Student: The target is the LarC family nickel insertion protein from Nitrolancea hollandica: MDVYLTPIIMKRGRPATKVSVICESPLRREIEHVLMRHSTTLGLRTMPLDRTKAGRRIEEVVTRWGDVRVKLKIWRGRVLEAVPEYADCLAIQRETGIPIRLIYGEVVRIAEAYVGRRMEGDE

The starting antibody Fv, numbered sequentially along each chain, is: VH: EVQLVESGGDLVKPGGSLKLSCAASGFTFDDYQMSWVRQTPDKRLEWVATISALTSRTYYPDTVKGRFTISRDNAKNTLYLQMSSLKSEDTAMYYCTRTEINLPQNSPAIDYWGQGTSVTVSS VL: NIMMTQSPSSLAVSAGEKVTMNCKSSQSLSQGLFGPKRLAWYQQKPGQSPKLLIYWISNRYSGVPDRFTGSGSGTDFTLTISSVQTEDLAVYYCHQIVSSSQQTFGGGTKLEIK

Predicted complex (target, then binder):
Amino acid sequence: MDVYLTPIIMKRGRPATKVSVICESPLRREIEHVLMRHSTTLGLRTMPLDRTKAGRRIEEVVTRWGDVRVKLKIWRGRVLEAVPEYADCLAIQRETGIPIRLIYGEVVRIAEAYVGRRMEGDE
Amino acid sequence: EVQLVESGGDLVKPGGSLKLSCAASGFTFDDYQMSWVRQTPDKRLEWVATISALTSRTYYPDTVKGRFTISRDNAKNTLYLQMSSLKSEDTAMYYCTRTEINLPQNSPAIDYWGQGTSVTVSS
Amino acid sequence: NIMMTQSPSSLAVSAGEKVTMNCKSSQSLSQGLFGPKRLAWYQQKPGQSPKLLIYWISNRYSGVPDRFTGSGSGTDFTLTISSVQTEDLAVYYCHQIVSSSQQTFGGGTKLEIK
């Protein structure tokens, strides 16, 4: 659920604030009640929104320096991206002095073999 | 050529402490993840602790976390397990193990086991 | 936490017979990209330390005879010995490593030779 405020100019140049709420459909009635109770409005505009969202998974790569989390973006059953968790790589650099570029690159090398592949649950 | 030789196993009373050592030879010790695995009298194997190559990152199961500390001295090619607050269920043969992570595509496995050192915790 | 269950707990066969033993995980090891690659089998002969037999479900480690075959997916994994030899008397363990902090062995299967 997101709430944001937009400065607007109303008729005759009156300054005002537009309140916008993004919520899941089951919460619509509750959000409408709150907005009607706590503002001067007599009505609200509502519209359904479609959102396209990729799948996400976190998996660990075992390296000789420790485990590094890899964030996977999954789309239609395939791995679209595999991105090392930068904070894990940075922690290893701080402990070892090994340049983060080398740590990050090693994890990318391991994970890159899977980019474009189907997430194989059954095979 | 690869050798892992454990020592320091003993009979101790509950609540006691013991430090195990593992002398490694025949390979570049710094390059390998090392672990302790124990075998209880009923022949079950239980992972006890892991330490990463080149770093001080350590990993423990809940059964020993806070009581056991794995460490390594890369200059001496030696792995250690400091055990404290020992319980009767810690009675086991303790193996020093090497994990190979360069098997194809990050498929870690224990490729060498030491001969073990026996720890008995009884009153 | 992933539990590994091996069956049978023991079996006895004659030399030359085929043996299959099973390892079952409490969760699918086929989830994600790395799960299937982190299952291994170990052989422990009497009086010896365990030795790596199979890694990545089905790959024989160096020096392991062709009669040893690993397979499986999801939650169900098998180790097969196509023609058992007298030197195969051992306990066999499966092992999973989801991460350095999550590693579990199965309870073992004892193979005896009649």
């Amino acid at each position: 659920m997101d709430v944001y405020l937009t400065p607007i100019i109303m008729k005759r140049g009156r300054p005002a604030t537009k309140v916008s709420v993004i919520c899941e459909s089951p919460l619509r009635r509750e959000i409408e009640h709150v907005l009607m109770r706590h503002s001067t409005t007599l009505g609200l505009r509502t519209m359904p929104l479609d959102r396209t969202k990729a799948g996400r998974r976190i998996e660990e790569v075992v390296t000789r320096w420790g485990d590094v989390r890899v964030k996977l973006k999954i789309w239609r059953g395939r791995v679209l991206e595999a991105v090392p968790e930068y904070a894990d790589c940075l922690a290893i650099q701080r402990e070892t002095g090994i340049p983060i570029r080398l740590i990050y690159g090693e994890v990318v090398r391991i994970a890159e073999a899977y980019v474009g592949r189907r997430m194989e649950g059954d095979e | 050529e690869v050798q892992l030789v454990e020592s320091g196993g003993d009979l101790v009373k509950p609540g006691g402490s013991l430090k195990l050592s593992c002398a490694a030879s025949g390979f570049t010790f710094d390059d390998y993840q090392m672990s302790w695995v124990r075998q209880t009298p009923d022949k079950r194997l239980e992972w006890v602790a892991t330490i990463s190559a080149l770093t001080s990152r350590t990993y423990y199961p809940d059964t020993v976390k806070g009581r056991f500390t794995i460490s390594r001295d890369n200059a001496k090619n030696t792995l250690y397990l400091q055990m404290s607050s020992l319980k009767s269920e810690d009675t086991a043969m303790y193996y020093c193990t090497r994990t190979e992570i360069n098997l194809p595509q990050n498929s870690p496995a224990i490729d060498y086991w030491g001969q073990g050192t026996s720890v008995t915790v009884s009153s | 936490n992933i539990m590994m269950t091996q069956s049978p707990s023991s079996l006895a066969v004659s030399a030359g017979e085929k043996v299959t033993m099973n390892c079952k995980s409490s969760q699918s090891l086929s989830q994600g990209l790395f799960g299937p690659k982190r299952l291994a089998w170990y052989q422990q002969k009497p009086g010896q330390s365990p030795k790596l037999l199979i890694y990545w479900i089905s790959n024989r480690y160096s020096g392991v005879p062709d009669r040893f075959t690993g397979s499986g997916s999801g939650t169900d994994f098998t180790l097969t010995i196509s023609s058992v030899q007298t030197e195969d008397l051992a306990v066999y363990y499966c092992h999973q490593i989801v991460s350095s902090s999550q590693q579990t062995f199965g309870g073992g299967t004892k193979l005896e030779i009649k």

Tutor: Every structure and binding outcome here is computed rather than measured.

Student: What does VH S52R/L54V do?

Tutor: Predicted binding is weaker. In CDR-H2, S52 skims target R64, W65 and G66, while L54 rests against R64 and W65. The variant has no reliable placement; arginine may crowd the site, but either replacement could be responsible.

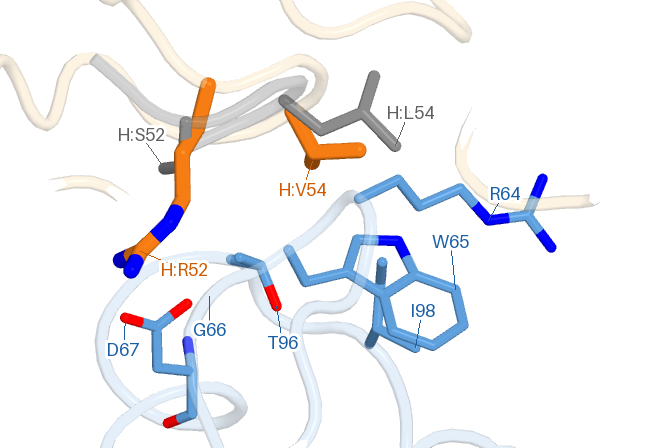
VH S52R/L54V near target R64, W65 and G66, with old side chains gray, new ones orange and target residues blue. In every panel, a dashed line is a polar contact in that particular model; the text counts only contacts that most of the models share.

Student: And VL Q31K?

Tutor: It gives stronger predicted binding and becomes the best design so far. This CDR-L1 position shifts from grazing target E59 to grazing target R57 and E120, and VL G35 gains a backbone hydrogen bond to E59. Lysine may suit the nearby acids, though no salt bridge appears.

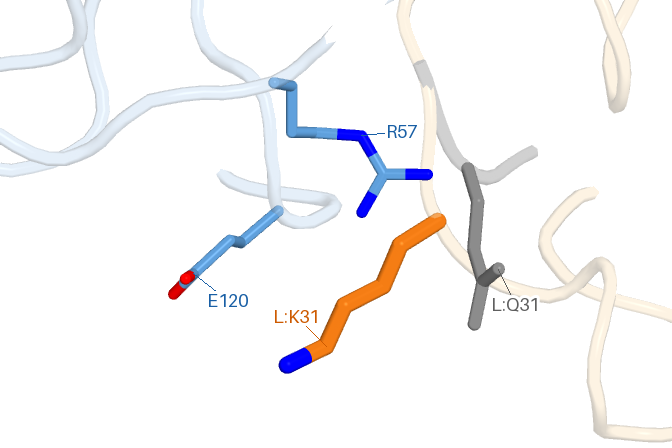
VL Q31K with target R57 and E120.

Student: What about VH A53E with VL G32Q?

Tutor: Predicted binding weakens. VH E53 adds a salt bridge to target R64, and VL Q32 only brushes target E59. However, VL G35 and R38 lose hydrogen bonds to target E59 and E60, which may outweigh the bridge.

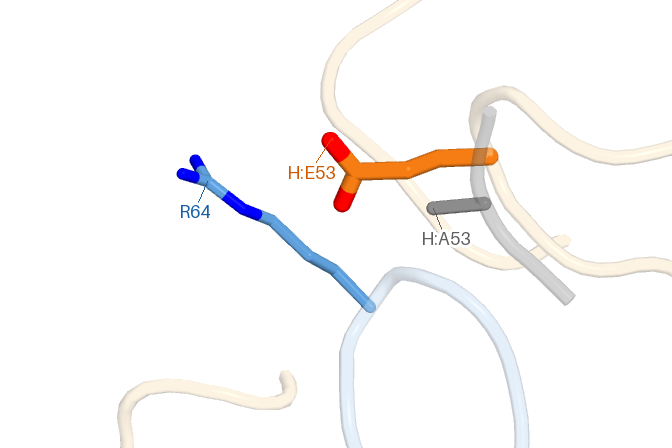
VH A53E beside target R64.

Student: VL G32E by itself?

Tutor: Predicted binding is about the same, so glycine stays. Glutamate turns a glancing contact with target E59 into a close one, where like charges may offset the added packing.

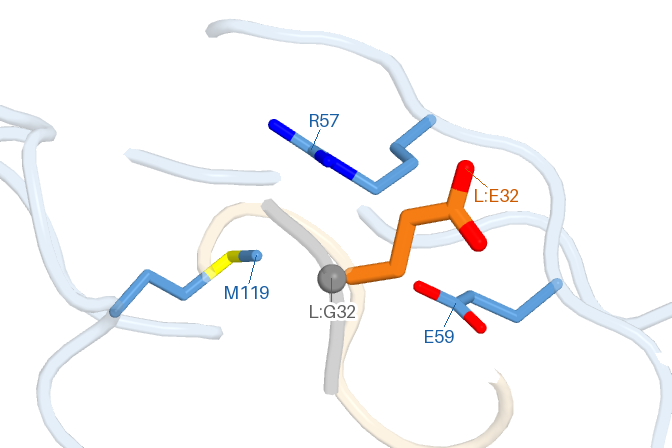
VL G32E among target R57, E59 and M119.

Student: How does VH Y59D/N106K fare?

Tutor: Its predicted binding is weaker. D59 loses tyrosine's hydrogen bond to the backbone of target D67. In CDR-H3, K106 still meets target I110 but loses asparagine's bond to the backbone of target V62. Either loss could matter.

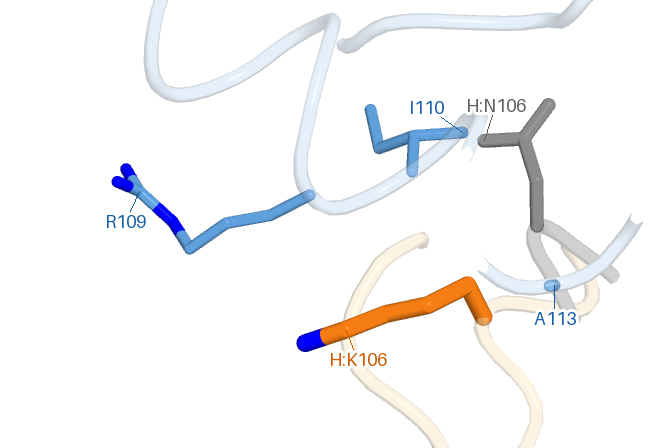
VH N106K near target R109, I110 and A113, with the old binder laid onto the new pose.

Student: VH L54K with VL G32N?

Tutor: There is no real change in predicted binding, and neither is kept. VH K54 gives up leucine's packing against target R64 and W65, while VL N32 stays peripheral. New contacts from VL S28 and S30 to target E120 may compensate.

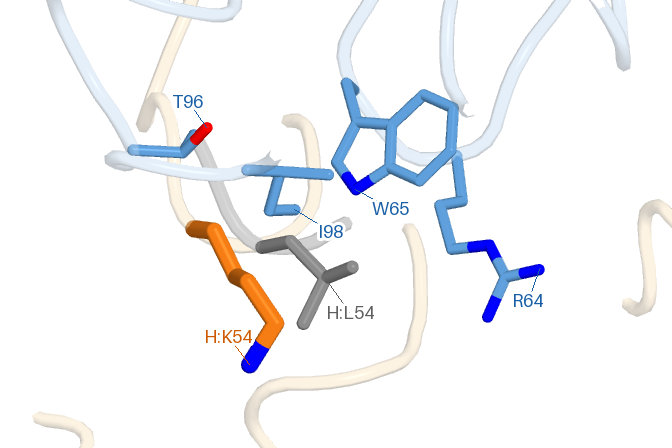
VH L54K with target R64, W65, T96 and I98.

Student: What happens with VL L33K/S100A?

Tutor: Binding is predicted to be weaker, and no dependable pose emerges. L33 had nestled among target L72, V79, Y114 and M119, a greasy patch that probably disfavors charge. Alanine also removes the CDR-L3 hydroxyl at S100, which hydrogen-bonded to target D67.

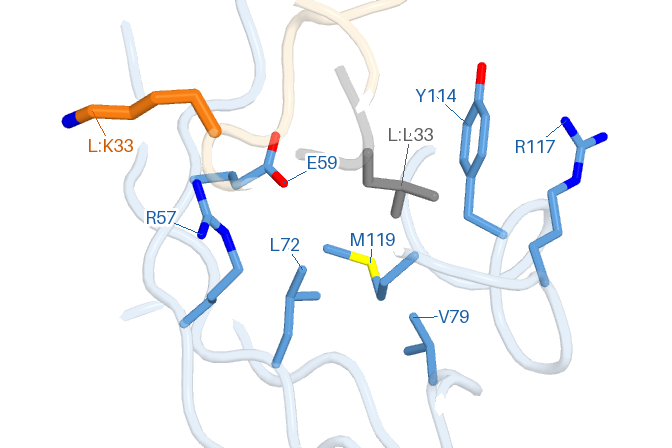
VL L33K near target L72, V79, Y114 and M119, with the variant laid onto the earlier pose.

Student: VH Y59L alone?

Tutor: That weakens predicted binding. Leucine, like aspartate earlier, loses the bond to target D67's backbone, suggesting that tyrosine's reach and hydroxyl matter.

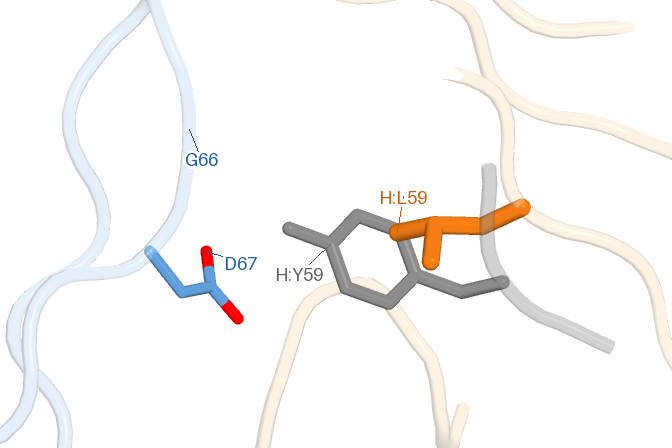
VH Y59L beside target G66 and D67.

Student: And VH R57N?

Tutor: Predicted binding comes out weaker. Arginine lay against target I92 and formed a salt bridge with helical E95. Asparagine bonds to the backbone of target W65 instead, apparently a poor exchange.

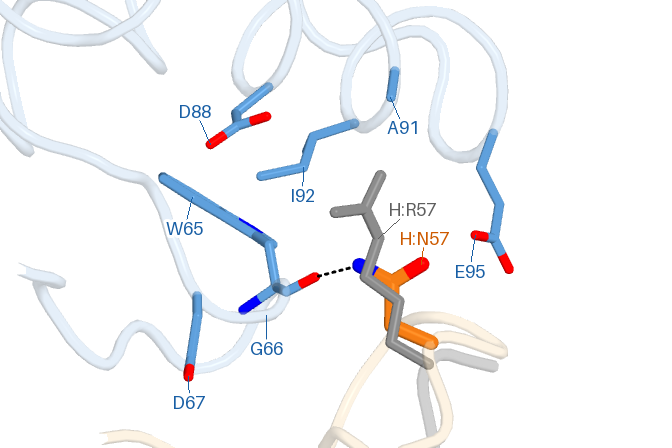
VH R57N near target W65, I92 and E95.

Student: What of VH L103F?

Tutor: Predicted binding holds about level, so leucine remains. Neither side chain at this CDR-H3 position keeps steady contact with the target.

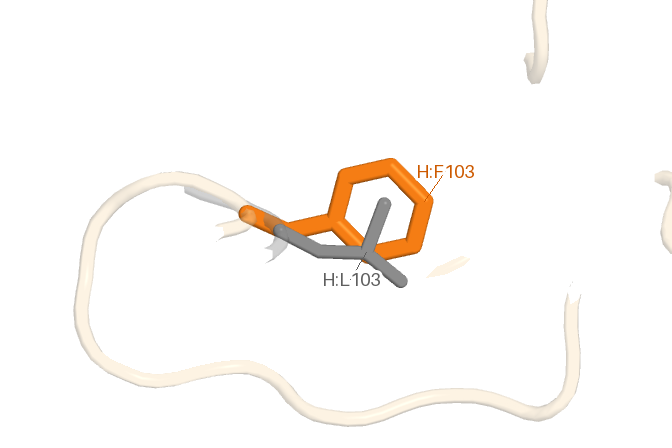
VH L103F, with no target residue close enough to draw.

Student: How about VL L33I/K37N?

Tutor: Predicted binding is stronger, making this the best design so far. Isoleucine loses target L72 but retains V79, Y114, M119 and the backbone bond to E59. K37 had no lasting contact by now, and N37 just grazes target E120. VL K31 settles against target G121, and VH L54 gains a backbone bond to target R64. Neither replacement can be credited alone.

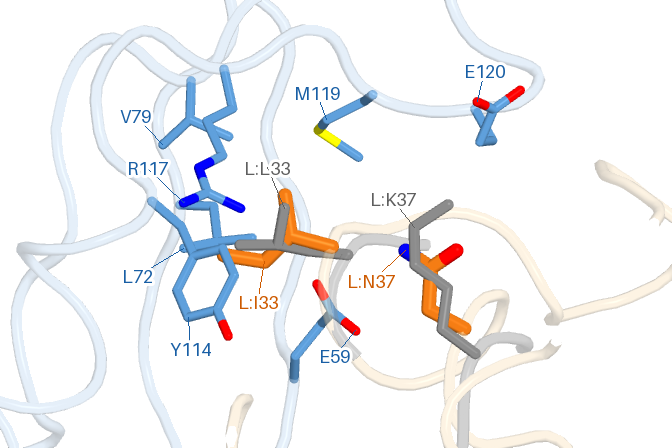
VL L33I/K37N with target E59, V79, Y114, M119 and E120.

Student: VH R57I?

Tutor: The prediction is weaker binding. Isoleucine lies against target I92 and E95 but cannot form the salt bridge. With two neutral substitutes falling short, the charge probably matters.

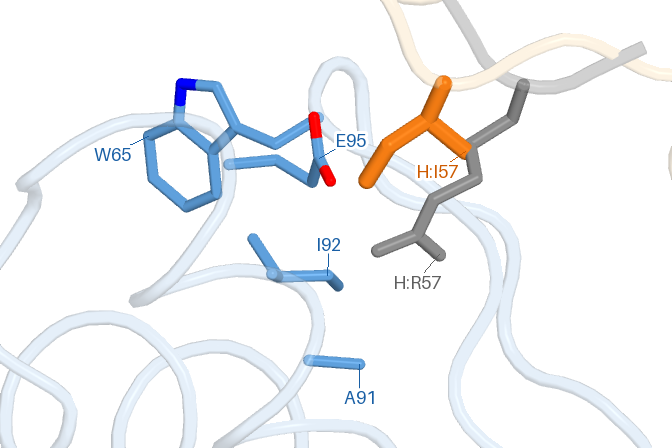
VH R57I near target I92 and E95.

Student: VH T55Y with VL G32D?

Tutor: Predicted binding is far weaker. VH Y55 contacts target W65, T96 and I98 but loses threonine's bond to the W65 backbone. VL D32, unlike glycine, pairs with target R57, yet presses against like-charged E59, and VL I33 loses its backbone bond there. Either site could be the cause.

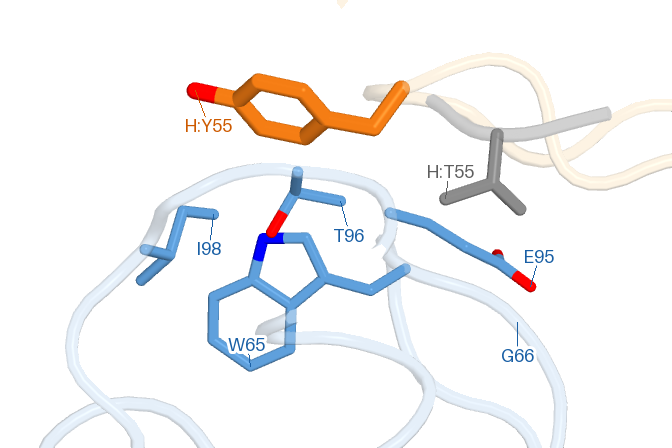
VH T55Y among target W65, E95, T96 and I98.

Student: What does VH S52T do?

Tutor: It makes predicted binding much weaker. Threonine sits more firmly against target W65, but VH L54 loses its hold on target R64, and VH Y59 its bond to target D67. The extra methyl seems to displace the loop.

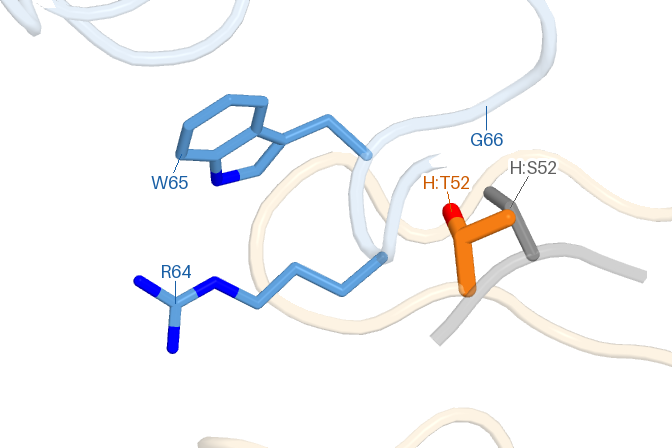
VH S52T beside target R64, W65 and G66.

Student: VH L54K with VL K31T?

Tutor: Weaker binding is predicted. VH K54 loses the packing and backbone bond at target R64, and VL T31 no longer rests on target G121. An earlier pair containing L54K was neutral, which casts suspicion on K31T without isolating it.

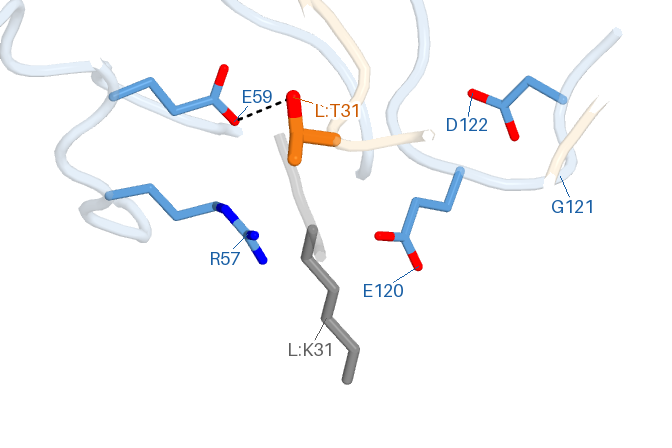
VL K31T near target E59, E120, G121 and D122.

Student: And VH D31W/R57N?

Tutor: Predicted binding is a great deal weaker. In CDR-H1, tryptophan leans on target R64, which aspartate only skimmed, while VH L54 loses that residue. N57 again trades the bridge to target E95 for a backbone bond to W65. R57N was already unfavorable alone, so tryptophan's share is uncertain.

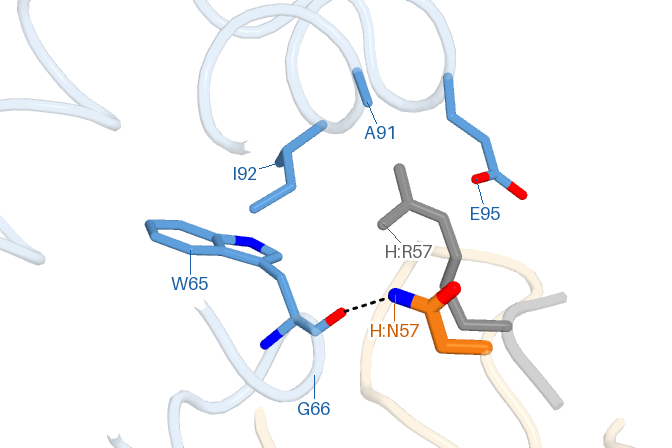
VH R57N with target W65, I92 and E95.

Student: What about VH T55H/Q105E?

Tutor: Predicted binding strengthens, and both replacements are kept. H55 gives up threonine's contacts with target W65 and E95. In CDR-H3, E105 hydrogen-bonds to target Y114, as glutamine did, and adds a salt bridge to target R117, while VH N106 gains a backbone bond to Y114. The charge pair is a plausible explanation, but neither replacement is tested alone.

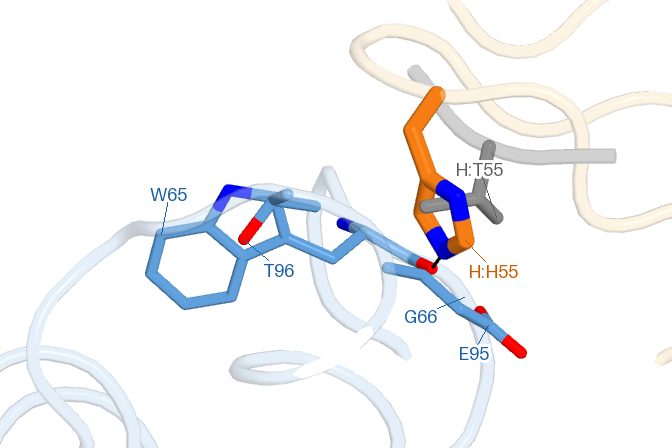
VH T55H near target W65, G66, E95 and T96.

Student: Which design is best overall?

Tutor: This last one, carrying VH T55H/Q105E and VL Q31K/L33I/K37N. Its predicted binding is far stronger than the start's, with moderate confidence in the interface: VH: EVQLVESGGDLVKPGGSLKLSCAASGFTFDDYQMSWVRQTPDKRLEWVATISALHSRTYYPDTVKGRFTISRDNAKNTLYLQMSSLKSEDTAMYYCTRTEINLPENSPAIDYWGQGTSVTVSS VL: NIMMTQSPSSLAVSAGEKVTMNCKSSQSLSKGIFGPNRLAWYQQKPGQSPKLLIYWISNRYSGVPDRFTGSGSGTDFTLTISSVQTEDLAVYYCHQIVSSSQQTFGGGTKLEIK

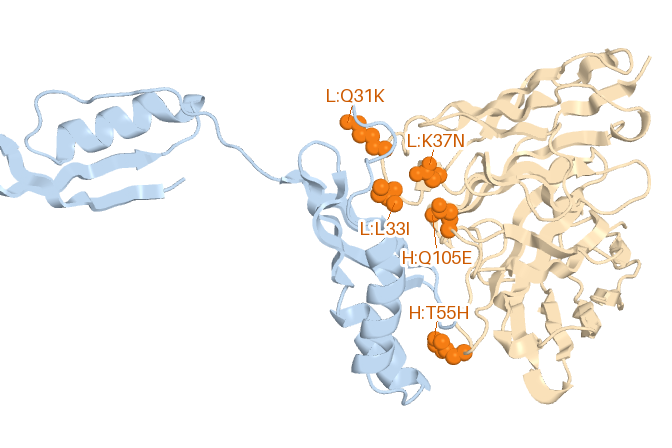
The final complex, with the target pale blue, the binder pale orange and side chains that differ from the start as orange spheres.

Student: So what does this target want from a binder?

Tutor: The predictions favor hydrophobic side chains at VL I33 and F34, together covering target V61, V79, Y114 and M119, with the CDR-L1 backbone bonded to target E59. VH A53 and L54 hold target R64, VH I101 and P108 cover target V62, and VH N106 bonds to its backbone. Target D67 takes hydrogen bonds from VH Y59 and VL S100.

They also favor complementary charges: VH R57 with target E95, VH E105 with target R117, and VL K31 with target D122, a bridge present in the final model.

They favor keeping VH S52 small and avoiding neutral replacements at VH R57 or loss of VH Y59. Charge at VL 33 is suspect, though tested only in a pair, and larger residues at VL 32 bring no predicted gain. A new salt bridge is no guarantee when backbone bonds are lost along with it.